# A nanobody against an acidic face of bee survivin

How does a binder grip a surface lined with carboxylates, when each one it buries must give up favorable contacts with water? That is the problem at this site on baculoviral IAP repeat-containing protein 5 (survivin) from bees (Anthophila), where acidic loops and part of a helix flank an exposed strand.

Target sequence: MDLLPEHDSMFWKIGRLKTFEDWPFQSSDNSCNPEKMAAAGFFAVGGKEEPDLVECFICSKQLDGWDPDDDPWDEHVKHHSECFFISLGKPDETSWTVYELFDLFKKYAIKECTRKLNKAIAKAKEESIRLVHEIPHIYKGLRKNSKYQS

Starting nanobody: EVQLVESGGGVVQPGGSLRLSCAASGFTISLKRMYWYRQAAGIERELIAAITLAGDTTYVDSVKGRFTISRDNSENTMYLQMNSLRAEDTGLYYCARQRAREYGGPLNDDGYVSWGQGTLVTVSS

All structures and binding effects here come from prediction, not laboratory measurement. Numbering is sequential along each chain rather than by an antibody scheme.

At the outset, the nanobody's CDR3 pairs with the target strand, R101 and Y103 making backbone hydrogen bonds to target D64 and Q62. In CDR1, L31 rests on target F25, K32 forms a salt bridge with target D67, and R33 pairs with target E50, D52 and D64. Each design is compared with its parent sequence, the best one so far.

## CDR3 and the exposed strand

Design 1 combines D56R in CDR2 with Q98L in CDR3. D56 only grazes target E49, while Q98 hydrogen-bonds to target D64 and lies against G65. The variant's predicted affinity increases, and it becomes the parent sequence. R56 forms a salt bridge with target E49, and L98 packs against target D64 and G65. Replacing a like charge with an opposite one plausibly helps, although neither substitution is tested alone.

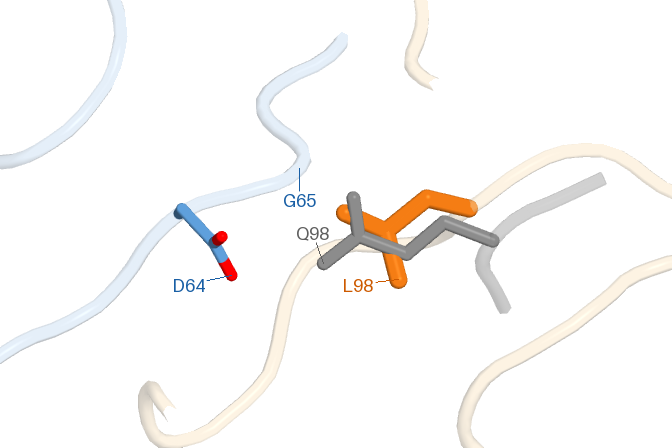
Q98L beside target D64 and G65, with the old side chain gray, the new one orange and target residues blue. Here and below, any dashes link polar atoms that lie close in one sampled model; some don't hold up in repeat predictions, and the text doesn't count them.

Design 2 makes E102D and Y103W. E102 forms a salt bridge with target K61, while Y103 hydrogen-bonds to target E50 and lies across E50, L53, Q62 and D64 of the target. Our model suggests that the pair hinders recognition, so it is dropped. No reliable pose emerges. The shorter acid may reach the lysine poorly, or the indole may not fit where the phenol did.

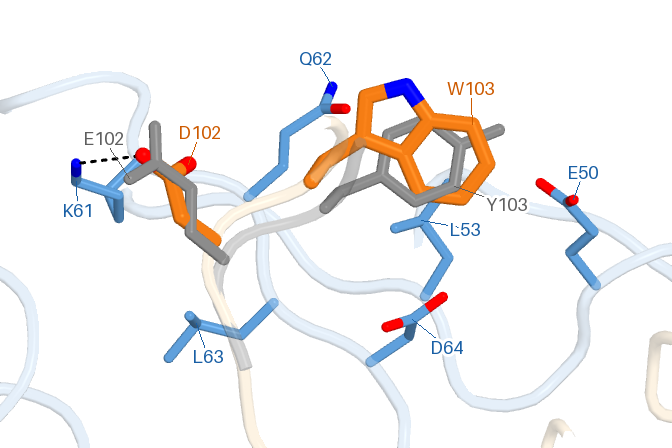
E102D and Y103W with target E50, L53, K61, Q62 and D64.

Design 3 is A100S. The backbone of A100 hydrogen-bonds to target G65 and H79, and the residue touches target E75. Following the substitution, the nanobody is expected to bind about as tightly as the parent sequence, which stays. Serine keeps the G65 bond and gains one to E75, and binder R101 now packs against target D64, but the H79 bond disappears. These changes may simply cancel.

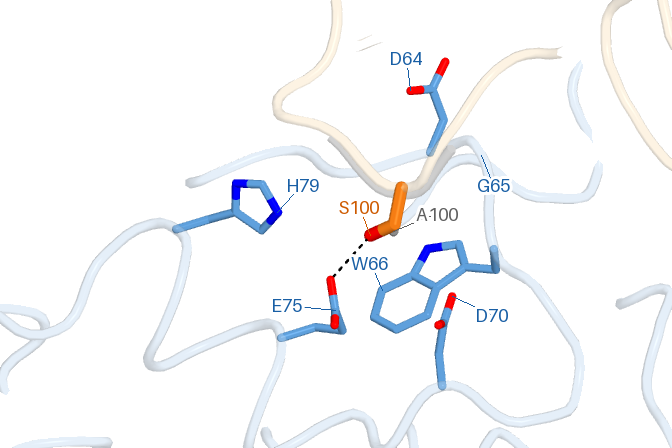
A100S among target G65, E75 and H79.

Design 4, Y103R, replaces the tyrosine spanning target E50, L53, Q62 and D64. Computed affinity decreases, and tyrosine stays. The complex cannot be placed with confidence, but I suspect that positive charge, even beside acids, is a poor replacement for the ring's packing.

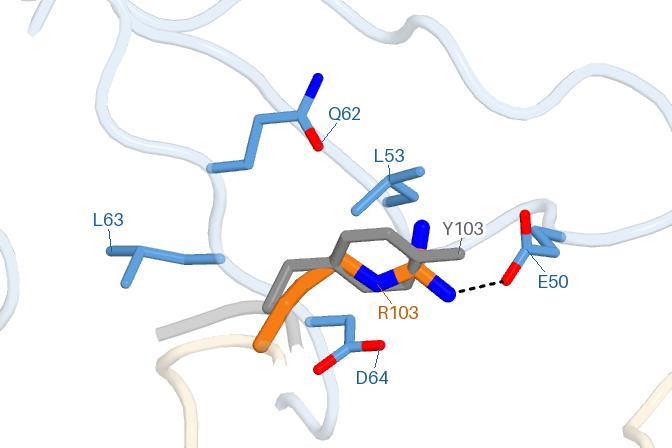
Y103R with target E50, L53, Q62 and D64.

## The acidic loops and the helix

Design 5 pairs R33H with L53D. In the parent sequence, R33 forms a salt bridge with target E50, and binder L53 covers target P51 and D52. The model suggests that these substitutions severely hinder recognition, and neither is kept. There is no dependable pose to inspect. Histidine is shorter than arginine and mostly neutral, and aspartate brings negative charge toward an acidic loop, so either could be responsible.

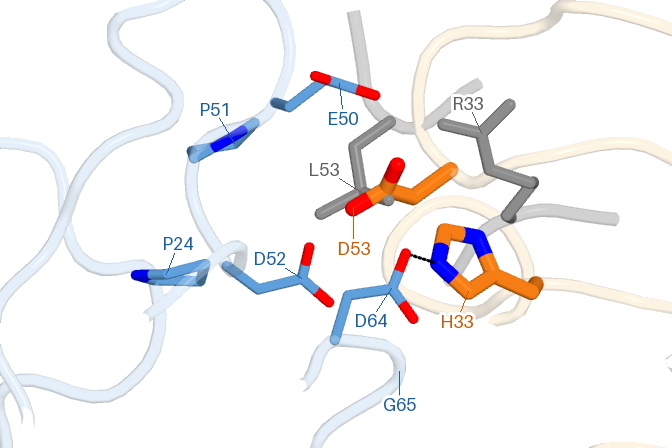
R33H and L53D near target E50, P51, D52 and D64.

Design 6 makes R99K and A100Y. R99 just brushes target D64 and G65, while A100 meets target G65, E75 and H79. With both changes, the nanobody is predicted to bind far less tightly, and the parent sequence stands. The binding geometry is uncertain, and this design cannot separate the two effects.

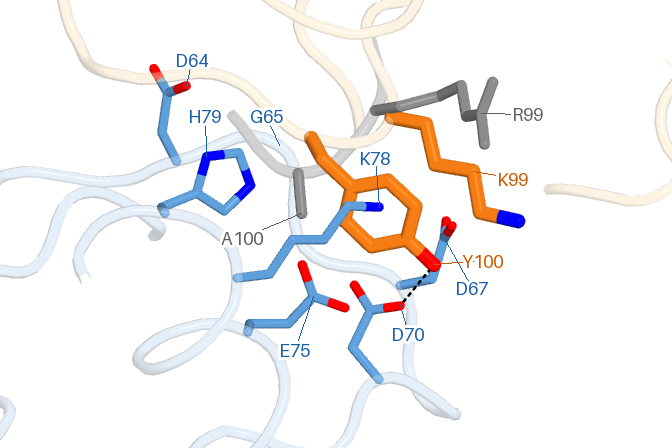
R99K and A100Y with target D64, G65, E75 and H79.

Design 7 isolates A100Y, at the same contact with target G65, E75 and H79. Modelled affinity falls sharply, and the variant is set aside, again without a trustworthy pose. Tyrosine alone is therefore enough for a large loss. Perhaps its rigid ring cannot fit without disturbing the neighboring backbone hydrogen bonds.

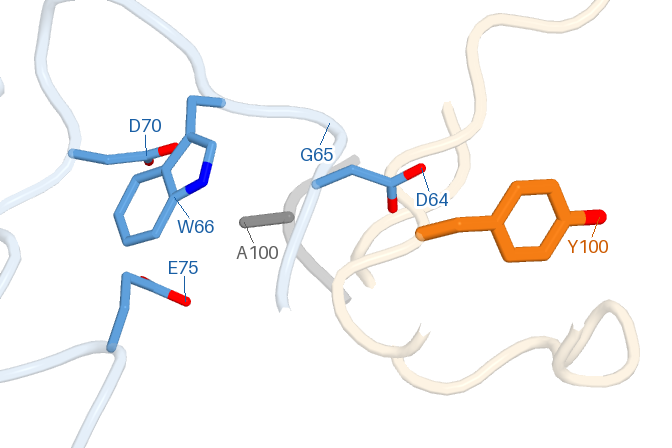
A100Y laid onto the earlier design's pose, beside target G65, W66, D70 and E75.

Design 8 combines R33P and Y103T. Both original residues engage target E50, and Y103 also lies along the target strand. Our model suggests that recognition is greatly impaired, so both are discarded. No convincing complex forms. Proline removes a charge and constrains the backbone, while threonine offers much less surface than tyrosine, and either might contribute.

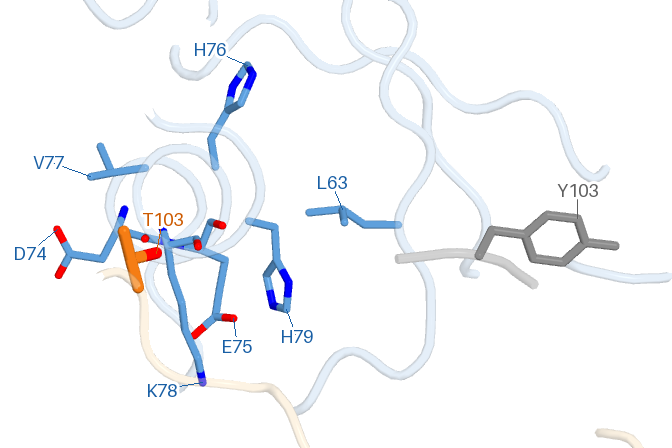
Y103T laid onto the earlier design's pose, with target L63, E75, K78 and H79.

## The CDR2 contact and the length of CDR3

Design 9 makes L53I and V113L. Binder L53 sits on target P51 and D52, whereas V113, in CDR3, has no persistent target contact. Following these substitutions, the nanobody is expected to bind more tightly, and this becomes the parent sequence. I53 touches the same residues, L113 still makes no steady contact, and binder R101 gains packing against target D64. That packing also appeared with A100S without benefit, so the contacts do not really explain the gain.

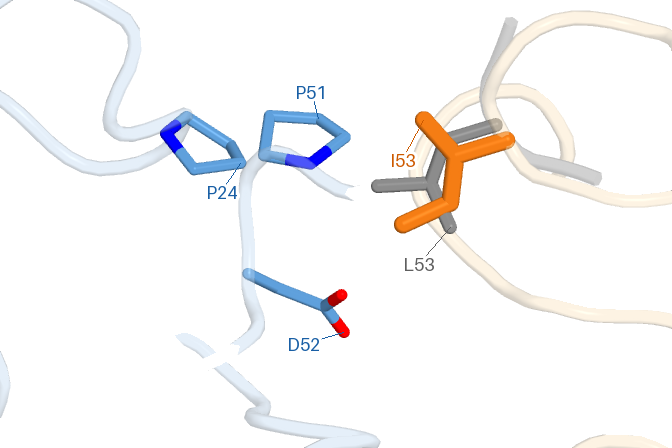
L53I with target P24, P51 and D52.

Design 10 puts A100Y into this new background, where alanine still contacts target G65, E75 and H79. Predicted affinity drops steeply, and the substitution is rejected. The pose is again unresolved, suggesting that the changes at binder positions 53 and 113 do not help accommodate the ring.

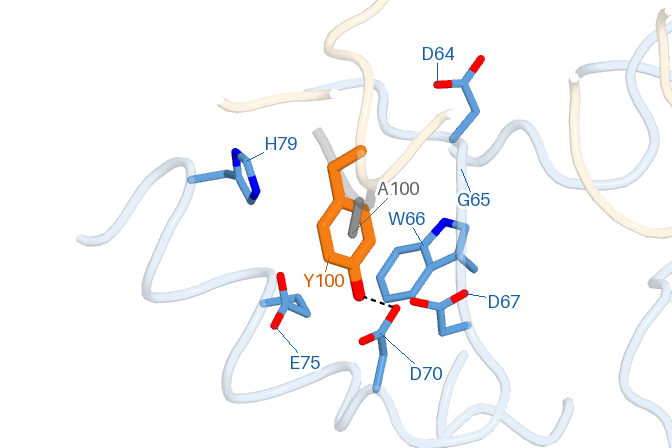
A100Y among target G65, W66, D70, E75 and H79.

Design 11 combines L98Y and Y103H. L98 lies against target D64 and G65, and Y103 links target E50 to the strand. The model suggests that recognition is essentially unaffected, and the parent sequence is retained. H103 loses target E50 but keeps the other packing and the Q62 backbone bond, adding a hydrogen bond to target D64. Y98 only skims target G65.

Elsewhere, binder R33, A100 and Y112 gain contacts with target D64, W66 and H79, respectively. Binder K32 loses its bond to the W66 backbone, and binder R101 its packing and salt bridge with D64. The trade appears even, so a smaller ring seems tolerable at 103, at least alongside Y98.

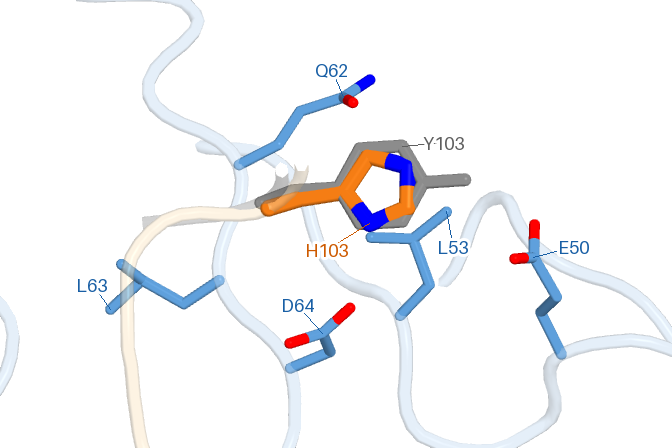
Y103H with target E50, L53, Q62 and D64.

## Arginines facing target D64 and D67

Design 12 is R101K. The arginine holds target D64 through a backbone hydrogen bond, packing and a salt bridge. After the substitution, the nanobody is predicted to bind less tightly, so arginine stays. Lysine keeps only the backbone bond, and new salt bridges from binder R33 to target D52 and D64 do not compensate. The reach and flat shape of the guanidinium group probably matter beyond its charge.

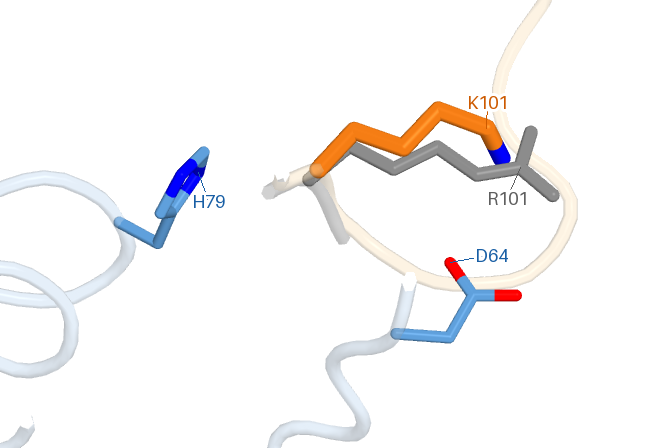
R101K beside target D64 and H79.

Design 13, R97Y, replaces a CDR3 arginine that forms a salt bridge with target D67. Computed affinity decreases greatly, and the change is dropped. Without a reliable pose I can only infer the cause: neutral tyrosine cannot replace the ion pair, and its ring may also distort the base of the loop.

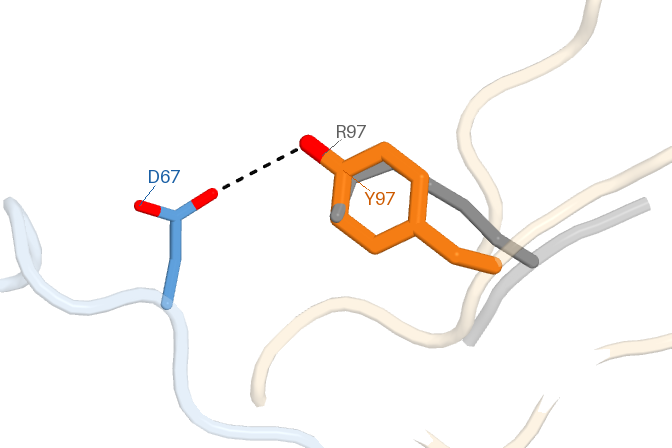
R97Y beside target D67.

## Either side of the strand

Design 14 makes I53L and A54G in CDR2. I53 covers target P51 and D52, and A54 touches target E49. Our model suggests that the pair strongly hinders recognition, and the parent sequence stands. The complex is poorly defined. Since leucine served at 53 earlier, suspicion falls on glycine, which removes a methyl group and loosens the backbone, but it is not tested alone.

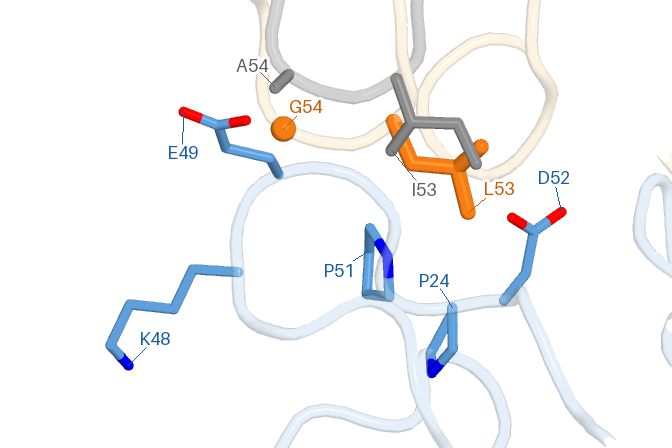
I53L and A54G with target E49, P51 and D52.

Design 15 combines A54F and E102T, altering the contact with target E49 and the salt bridge with target K61. The nanobody is expected to bind much less tightly, and neither substitution is kept. No credible pose is found. Phenylalanine may crowd the loop, and threonine cannot form the ion pair, but their shares are unknown.

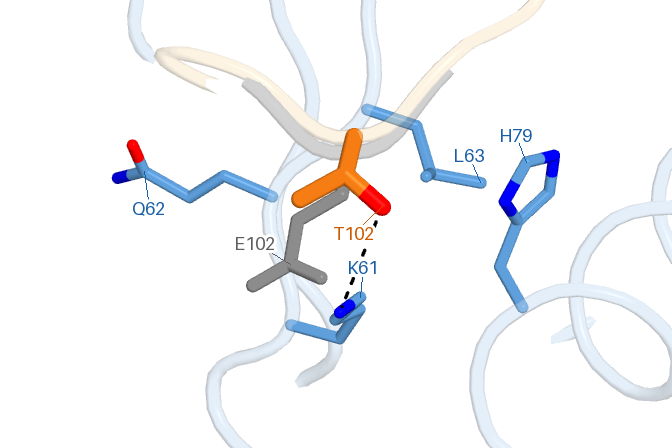
E102T with target K61, Q62, L63 and H79.

Design 16 is A100L, replacing the alanine that meets target G65, E75 and H79. The variant's predicted affinity increases greatly, and it is carried forward. Leucine preserves the G65 backbone bond, gives up the H79 bond, and packs against target W66, D70 and E75. Evidently there is room here, which a flexible aliphatic side chain can probably fill in a way that small serine and rigid tyrosine cannot.

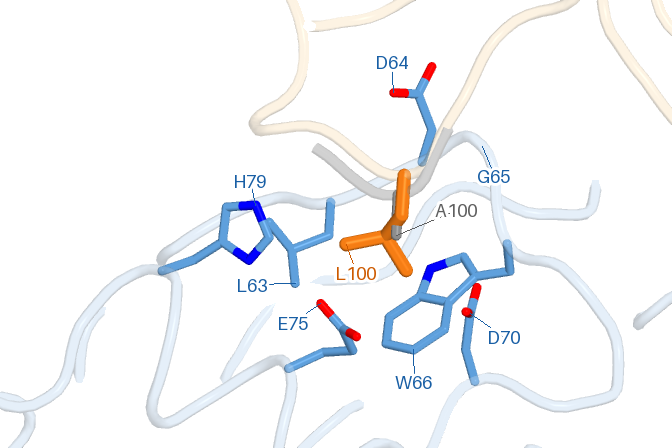
A100L among target G65, W66, D70, E75 and H79.

## The interface as a whole

The best design carries L53I, D56R, Q98L, A100L and V113L. Its interface is modelled with confidence, and it is predicted to bind far better than the starting nanobody.

Final sequence: EVQLVESGGGVVQPGGSLRLSCAASGFTISLKRMYWYRQAAGIERELIAAITIAGRTTYVDSVKGRFTISRDNSENTMYLQMNSLRAEDTGLYYCARLRLREYGGPLNDDGYLSWGQGTLVTVSS

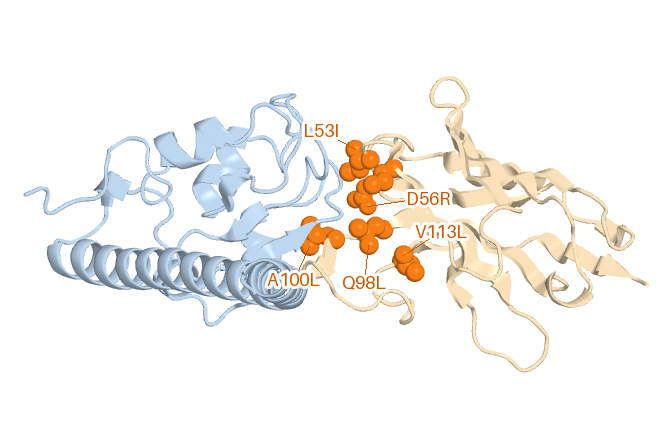
The final complex, with the target pale blue, the nanobody pale orange and side chains that differ from the start as orange spheres.

The predictions favor a CDR3 whose backbone pairs with target Q62, D64 and G65. Along it, they favor leucine at 100 against target W66, arginines at 97 and 101 for target D67 and D64, and a modest aromatic ring at 103. Binder E102 pairs with target K61 and binder L98 touches target G65, though neither is varied alone.

Around this core, binder L31 and K32 hold target F25 and D67, while the aliphatic side chains at binder positions 53 and 54 fit the target loop from E49 to D52. Binder R33 and R56 form salt bridges in earlier models but are not among the final contacts, so their role is less certain.

The predictions argue against tyrosine at 97 or 100, lysine at 101 and arginine at 103. Paired substitutions also suggest caution about replacing R33 or E102, putting an acid at 53, or using glycine or phenylalanine at 54. Even on this acidic surface, they favor positive charge only where its geometry suits, together with closely fitted nonpolar packing.